The target is a bacterial UPF0033 domain-containing protein.

Target sequence: MNEETKSGEVVDARGMYCPGPLMELIKTIQLKPVGTVLSVLSTDEGSVKDIPAWIQKVGQVHVGTEKKDGYWDVTVKKVK

Starting nanobody, numbered sequentially along the chain: EVQLVESGGGLVQAGGSLRLSCVASGISHGLDYAAWYRQPPGNERDWVATILDDRTHYADSVKGRFTVSRDNAKNTLYLQMNSLEPEDTATYYCWDLITLIWGQGTLVTVSS

A model of the two together, with the target as the first chain:
């Protein structure tokens, strides 16, 4: 992992099954100010679809999804 | 304002069935992203089931017995509970994952 490329906060939900990673994101993002960038780390393949879909539905920004070694990194920016 | 109201709880014999309803008001997005939780007496609130658009997920303890569904024309989320067991006794809550509003809960008591 390259921590130099992260300027935001990390929600480590590796080991959780769906909907666990999404629920951790929801809990965390509610507590953060507008402008916060969060990376959700998940070993659950369902998160690749569920998290970006939720992000779009609630009007936040899906920055991107990256496959890392053994997990997914889904990045969201809180814009409202 | 957004409100969620659960109904359909009550006293039922073990092996019986109940259908819970959660009616949402003040929302235009429907209940596409929603969940059911339950709180057994003296215990923490536990996840039961989730609906995420066209996908559903269930806790292991209820899989095969409970079914979540929705009718967005009526802004209503359902939980069909079959083969009820005393361990299913709890207050059941619905949760809208878009607005993050919880319902007030409906009590289900399963007796032997």
């Amino acid at each position: 992992m390259n921590e130099e490329t992260k300027s935001g906060e990390v929600v480590d939900a590796r080991g959780m099954y769906c909907p666990g990673p999404l629920m951790e994101l929801i809990k965390t993002i509610q507590l953060k100010p507008v402008g916060t960038v969060l990376s959700v780390l998940s070993t659950d393949e369902g998160s690749v679809k569920d998290i970006p879909a939720w992000i779009q539905k609630v009007g936040q920004v899906h920055v991107g999804t990256e496959k890392k070694d053994g997990y997914w990194d889904v990045t969201v920016k809180k814009v409202k | 304002e957004v409100q969620l109201v659960e109904s359909g709880g009550g006293l039922v014999q073990a092996g019986g069935s109940l259908r819970l309803s959660c009616v949402a008001s003040g929302i235009s997005h429907g209940l596409d992203y929603a969940a059911w939780y339950r709180q057994p007496p003296g215990n923490e609130r536990d996840w039961v089931a989730t609906i995420l658009d066209d996908r559903t997920h269930y806790a292991d303890s209820v899989k095969g017995r409970f079914t979540v569904s929705r009718d967005n024309a009526k802004n209503t989320l359902y939980l069909q509970m079959n083969s009820l067991e005393p361990e299913d006794t709890a207050t059941y809550y619905c949760w809208d994952l878009i607005t993050l509003i919880w319902g007030q809960g409906t009590l289900v008591t399963v007796s032997s």

All structures and binding outcomes described here are computational estimates, and none has been measured.

The first round makes the change D32S in the binder's CDR1, where the aspartate forms a salt bridge with target K57. By the model's reckoning, the variant binds about as well as the starting design, which remains the baseline. Serine only grazes that lysine, suggesting that this charge pair contributes little, perhaps because water competes for both partners.

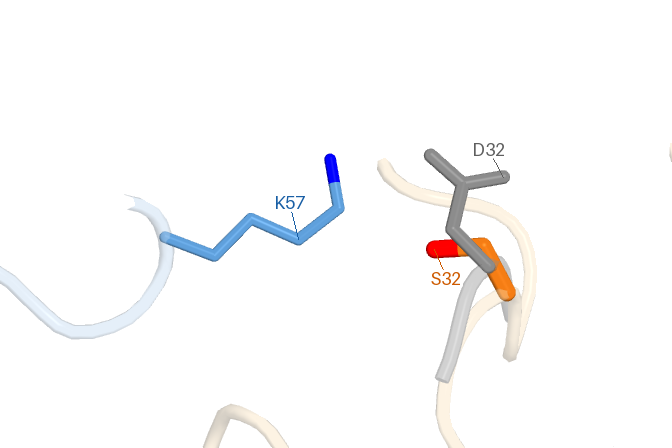
D32S beside target K57, with the old side chain in gray, the new one in orange and target residues in blue. Dashes in these pictures mark polar contacts in a single prediction; the description keeps to bonds found in a majority of the models.

Round 2 tries L52A+R55V in CDR2. The leucine rests against target L22 and D50, and the arginine pairs with D50. Against the baseline, the variant loses heavily on predicted affinity and is dropped. The model cannot place it reliably on the target. Removing nonpolar bulk and a salt bridge together probably leaves this loop little to hold, though the two effects cannot be separated.

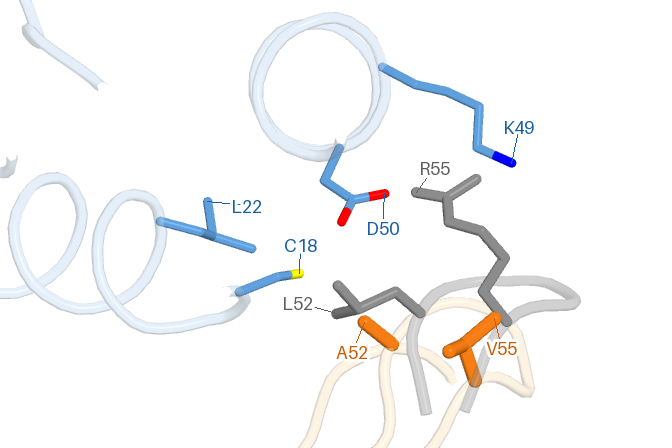
L52A+R55V with target C18, L22, K49 and D50.

Round 3 introduces L97V in CDR3, where leucine touches target M23 and makes a backbone hydrogen bond to target W54. The variant performs worse than the baseline in the prediction and is discarded. The hydrogen bond survives, but the M23 contact goes, as do those of binder Y33 with target W54 and binder L52 with target L22. Valine appears too short to fill this nonpolar space.

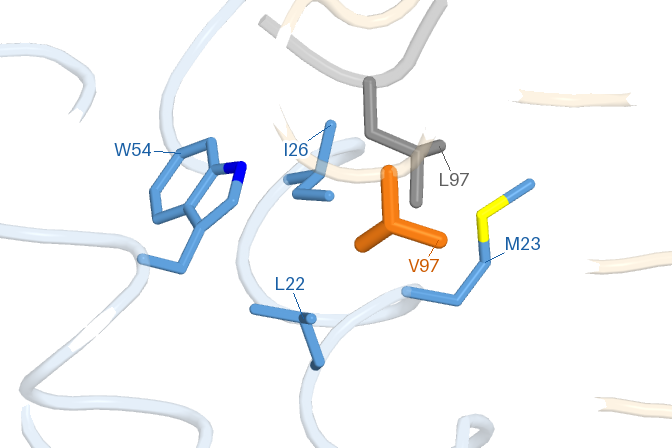
L97V among target L22, M23, I26 and W54.

Round 4 combines H29V+L100I. The CDR1 histidine only brushes target K57, while the CDR3 leucine lies against target I26 and Q30. The model rates the variant about as good a binder as the baseline, which stays. The valine finds no lasting partner, and the isoleucine keeps Q30 alone, so neither lost contact seems to matter much.

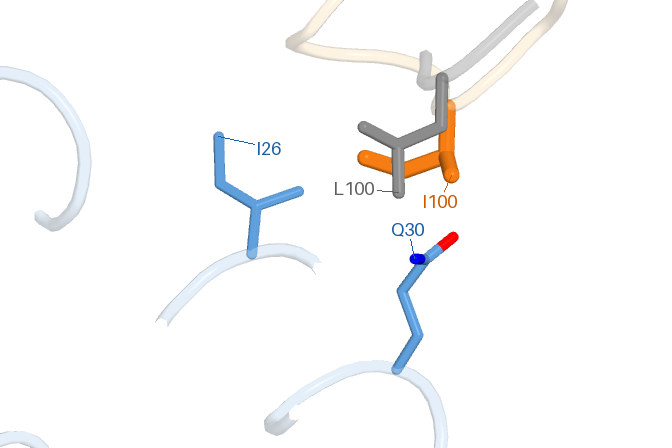
L100I beside target I26 and Q30.

Round 5 applies L100V alone, shortening the same leucine next to target I26 and Q30. Variant and baseline tie on predicted affinity, and the change is not kept. Valine reaches both residues, so a smaller nonpolar side chain apparently suffices here.

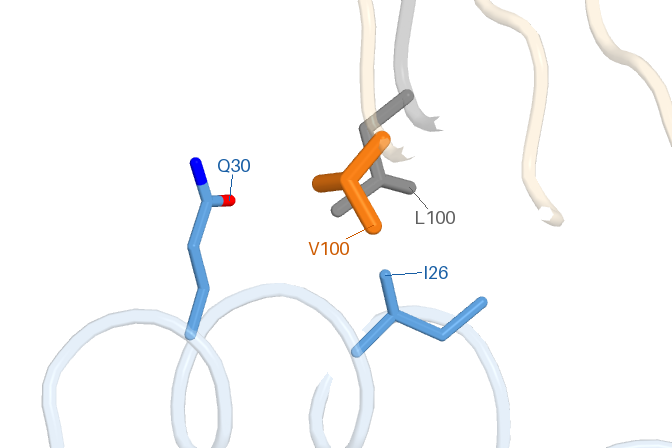
L100V beside target I26 and Q30.

Round 6 tests I98P, replacing a CDR3 isoleucine that leans on target K57 and V58. In the model, the variant performs far worse than the baseline and is set aside. No dependable bound arrangement emerges. Proline restricts the backbone and lacks an amide hydrogen, so it may distort the loop just where neighboring binder L97 hydrogen-bonds to the target.

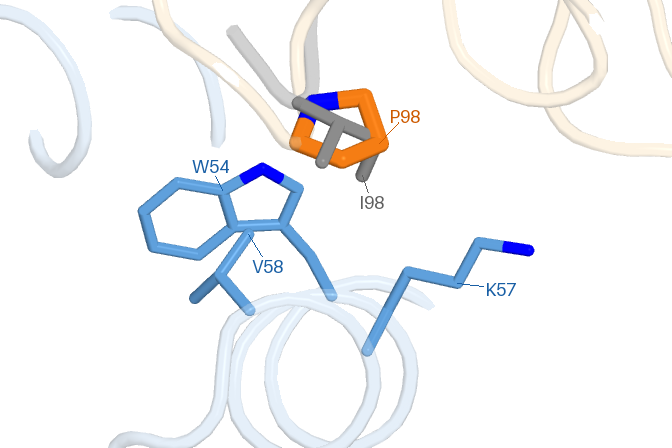
I98P with target W54, K57 and V58.

Round 7 makes Y33M in CDR1, where tyrosine contacts A53, W54 and K57 on a target helix. The variant is predicted to be a stronger binder and becomes the baseline. Methionine touches the same three residues, and binder D53 gains a salt bridge to target K57. A slim, flexible side chain may fit this surface more easily than a rigid ring, letting CDR2 settle closer to the lysine.

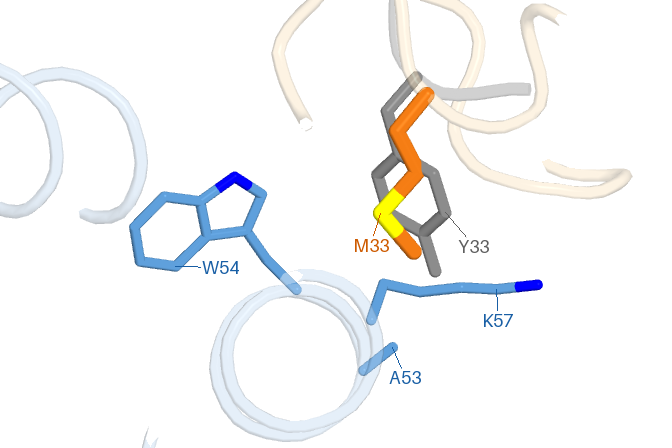
Y33M against target A53, W54 and K57.

Round 8 pairs I98N+L100T in CDR3. In the new baseline, the isoleucine contacts target K57 and V58, and the leucine contacts target Q30. The variant loses by a wide margin on computed affinity and is abandoned. Threonine keeps the Q30 contact and adds a hydrogen bond to it, whereas asparagine only skims target W54, K57 and V58. Lost nonpolar packing at position 98 is a plausible cause, although neither change is tested alone.

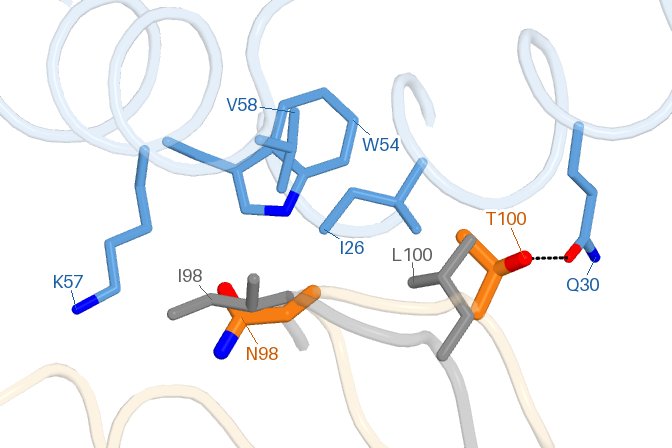
I98N+L100T with target I26, Q30, W54, K57 and V58.

Round 9 brings D53Y+I98V, altering the CDR2 aspartate that pairs with target K57 and the isoleucine that meets target K57 and V58. The variant is expected to perform on par with the baseline, which is retained. Valine preserves both contacts, consistent with a preference for a nonpolar side chain there. Tyrosine trades the salt bridge for contact with target A53, so the bridge is either modest in value or compensated.

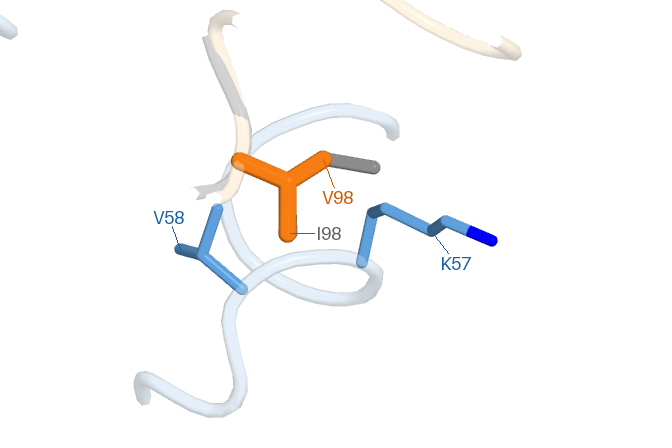
I98V beside target K57 and V58.

Round 10 tries L100R, replacing the leucine that touches target Q30. By the model's estimate, the variant binds about as well as the baseline and is not adopted. Arginine lies against target I26 instead. In this design its hydrocarbon stem can probably stand in for leucine while the charged tip stays in water.

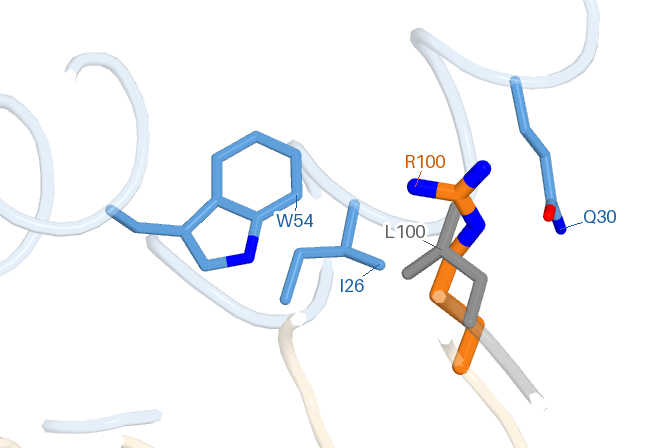
L100R near target I26, Q30 and W54.

Round 11 combines M33Y+R55L. The methionine sits on target A53, W54 and K57, and the arginine forms its salt bridge with target D50. The variant loses to the baseline on predicted affinity and is dropped. Tyrosine covers the same residues as methionine, but leucine hardly reaches D50. Also gone are the bridge from binder D53 to target K57, a hydrogen bond from binder H57 to target D50, and the contact of binder W95 with target I26. Undoing Y33M could itself account for the decline, leaving the cost of R55L uncertain.

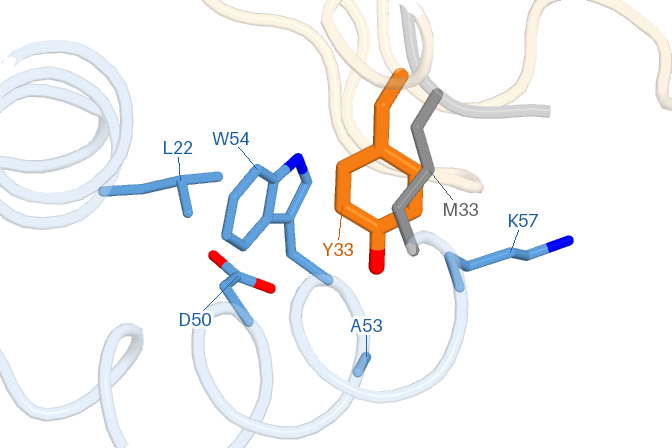
M33Y with target L22, D50, A53, W54 and K57.

Round 12 introduces G30D+L97W. The CDR1 glycine has no consistent partner, while the leucine now touches target M23 and I26 and keeps its backbone bond to target W54. In the model, the variant performs better and takes over as the baseline. Tryptophan retains that bond and spans target P19, L22, M23 and I26, whereas the aspartate stays clear of the target. Around them, binder W47, R55 and H57 gain contacts with target C18, K49 and D50, respectively, while binder L52, W95 and I98 lose target L22, I26 and V58. Fuller coverage of the nonpolar patch is the likeliest explanation, though a contribution from G30D cannot be excluded.

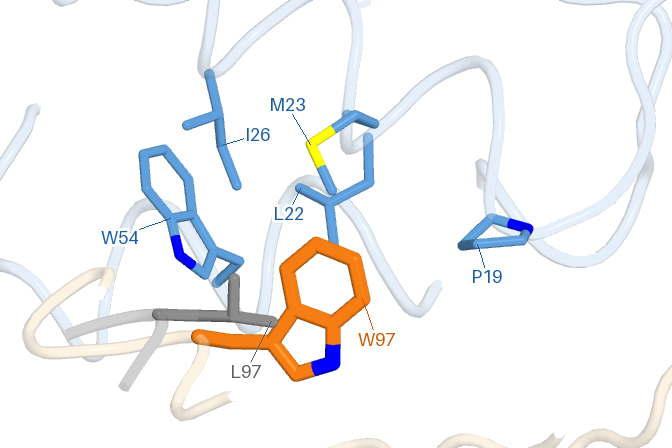
L97W among target P19, L22, M23, I26 and W54.

Round 13 tests H57F+T99S. The CDR2 histidine touches target C18 and D50 and hydrogen-bonds to the latter, while the CDR3 threonine makes no lasting contact. The model judges the variant a stronger binder, and it becomes the baseline. Phenylalanine gives up D50 and lies on C18 and P19 in a target loop, and serine remains unengaged. Binder W47, T50 and W95 pick up target M23, P19 and I26, respectively, while binder W47, L52 and R55 lose packing with target C18, D50 and K49. A nonpolar ring plausibly suits the cysteine and proline better than histidine does, but the gain belongs to the pair of changes.

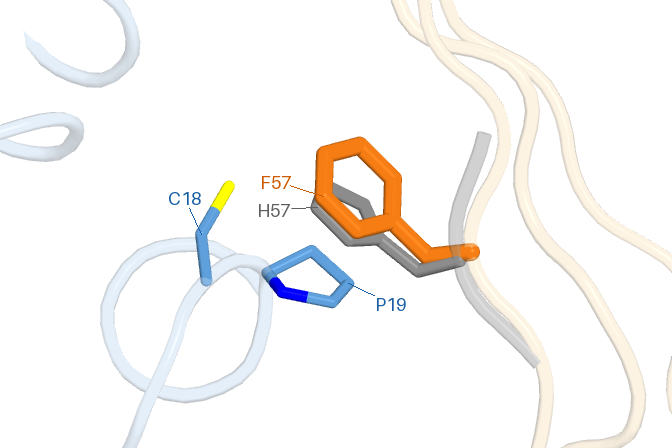
H57F beside target C18 and P19, with the old binder laid onto the new pose.

Round 14 makes W97E, replacing the tryptophan that covers target P19, L22, M23 and I26 and bonds through its backbone to target W54. Against the baseline, the variant loses badly on predicted affinity and is discarded. Glutamate keeps only I26 and the backbone bond. Binder L52 regains target L22, but binder W95 loses target I26. The change probably costs twice, by removing a broad packing surface and by placing a charge among nonpolar residues.

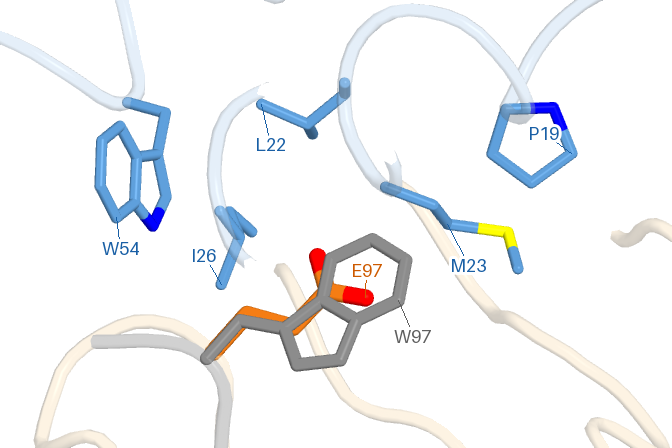
W97E among target P19, L22, M23, I26 and W54.

Round 15 applies W95Q+W97L to two CDR3 tryptophans, the first resting on target I26 and Q30 and the second on the patch from target P19 to I26. The variant is predicted to perform far worse than the baseline and is not kept. Glutamine makes no sustained contact, and leucine holds only M23, I26 and the backbone bond to target W54. Binder W47 also loses target M23, although binder L52 recovers target L22. Both rings probably help cover this helix, but their separate shares are unresolved.

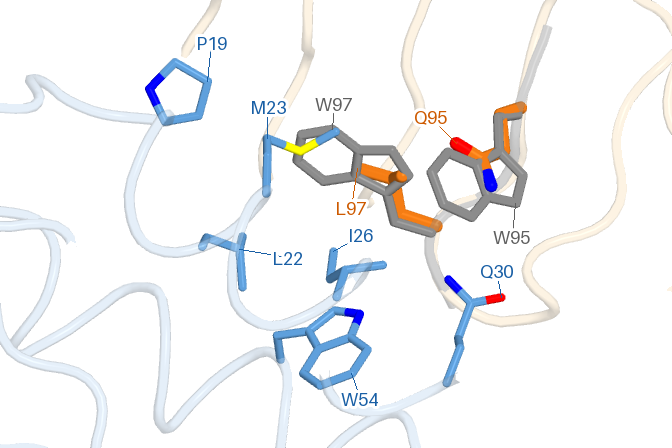
W95Q+W97L with target P19, L22, M23, I26, Q30 and W54.

Round 16 tries L100R on the current baseline, where the leucine still touches target Q30. By the model's reckoning, the variant is a much weaker binder, and the baseline stands. Its position on the target cannot be predicted with confidence, so contacts do not explain why a change tolerated in round 10 is now costly. The intervening changes, perhaps the nearby binder W97, may leave less room for a long, charged side chain.

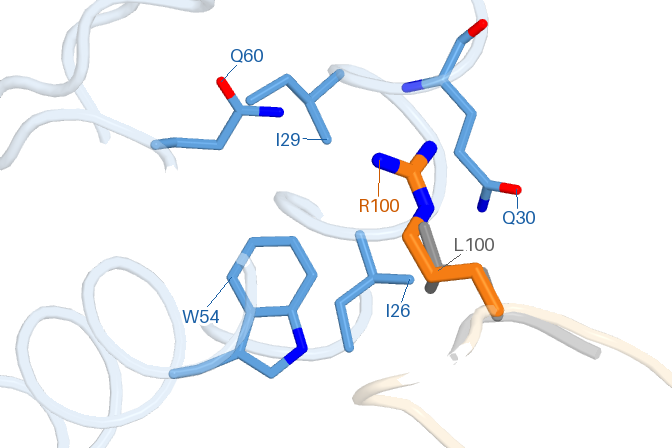
L100R near target I26, I29, Q30, W54 and Q60, with the variant laid onto the earlier design's pose.

Round 17 pairs D53S+I98E. Both original residues engage target K57, the aspartate through a salt bridge and the isoleucine through packing. The variant loses to the baseline on computed affinity and is set aside. Serine falls out of contact, while glutamate lies along the lysine and forms its own salt bridge. Moving the negative charge apparently does not repay the loss of the original bridge and a nonpolar side chain, though either change could be responsible.

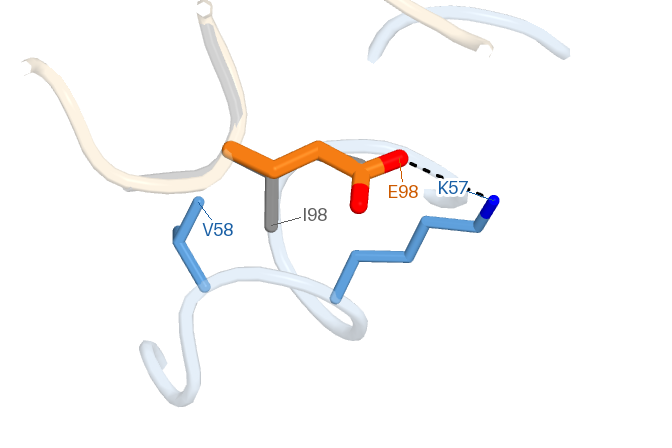
I98E beside target K57 and V58.

The best design overall is that of round 13, carrying G30D+Y33M+H57F+L97W+T99S. It has a confidently modelled interface and is predicted to bind far better than the starting nanobody.

Its sequence is: EVQLVESGGGLVQAGGSLRLSCVASGISHDLDMAAWYRQPPGNERDWVATILDDRTFYADSVKGRFTVSRDNAKNTLYLQMNSLEPEDTATYYCWDWISLIWGQGTLVTVSS

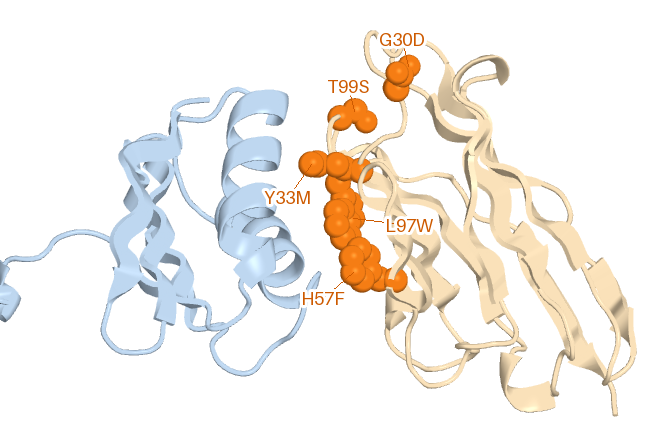
The whole final complex, with the target in pale blue, the binder in pale orange and side chains that differ from the start as orange spheres.

The predictions favor, above all, broad nonpolar coverage of target P19, L22, M23 and I26. Binder position 97 does best with tryptophan, which spans all four while its backbone bonds to target W54. Binder W95 extends this coverage to target Q30, and framework residues Y37 and W47 add contact with target M23. The favored design also places phenylalanine at binder position 57, against target C18 and P19, and a flexible methionine rather than tyrosine at position 33, against target A53 and W54. Binder position 98 appears to suit isoleucine or valine beside target K57, and position 100 a modest aliphatic side chain beside target Q30.

Charge seems to play a supporting part. Binder D32 and D53 pair with target K57, yet each can be replaced in at least one design without a predicted penalty. Binder R55, which pairs with target D50, is prudently kept along with binder L52, although neither is tested alone. The predictions argue against a small or acidic residue at binder position 97, proline at 98 and, less certainly, polar residues at 95 or 98. They also disfavor arginine at 100 in the best design, a reminder that a change tolerated in one background may be costly in another.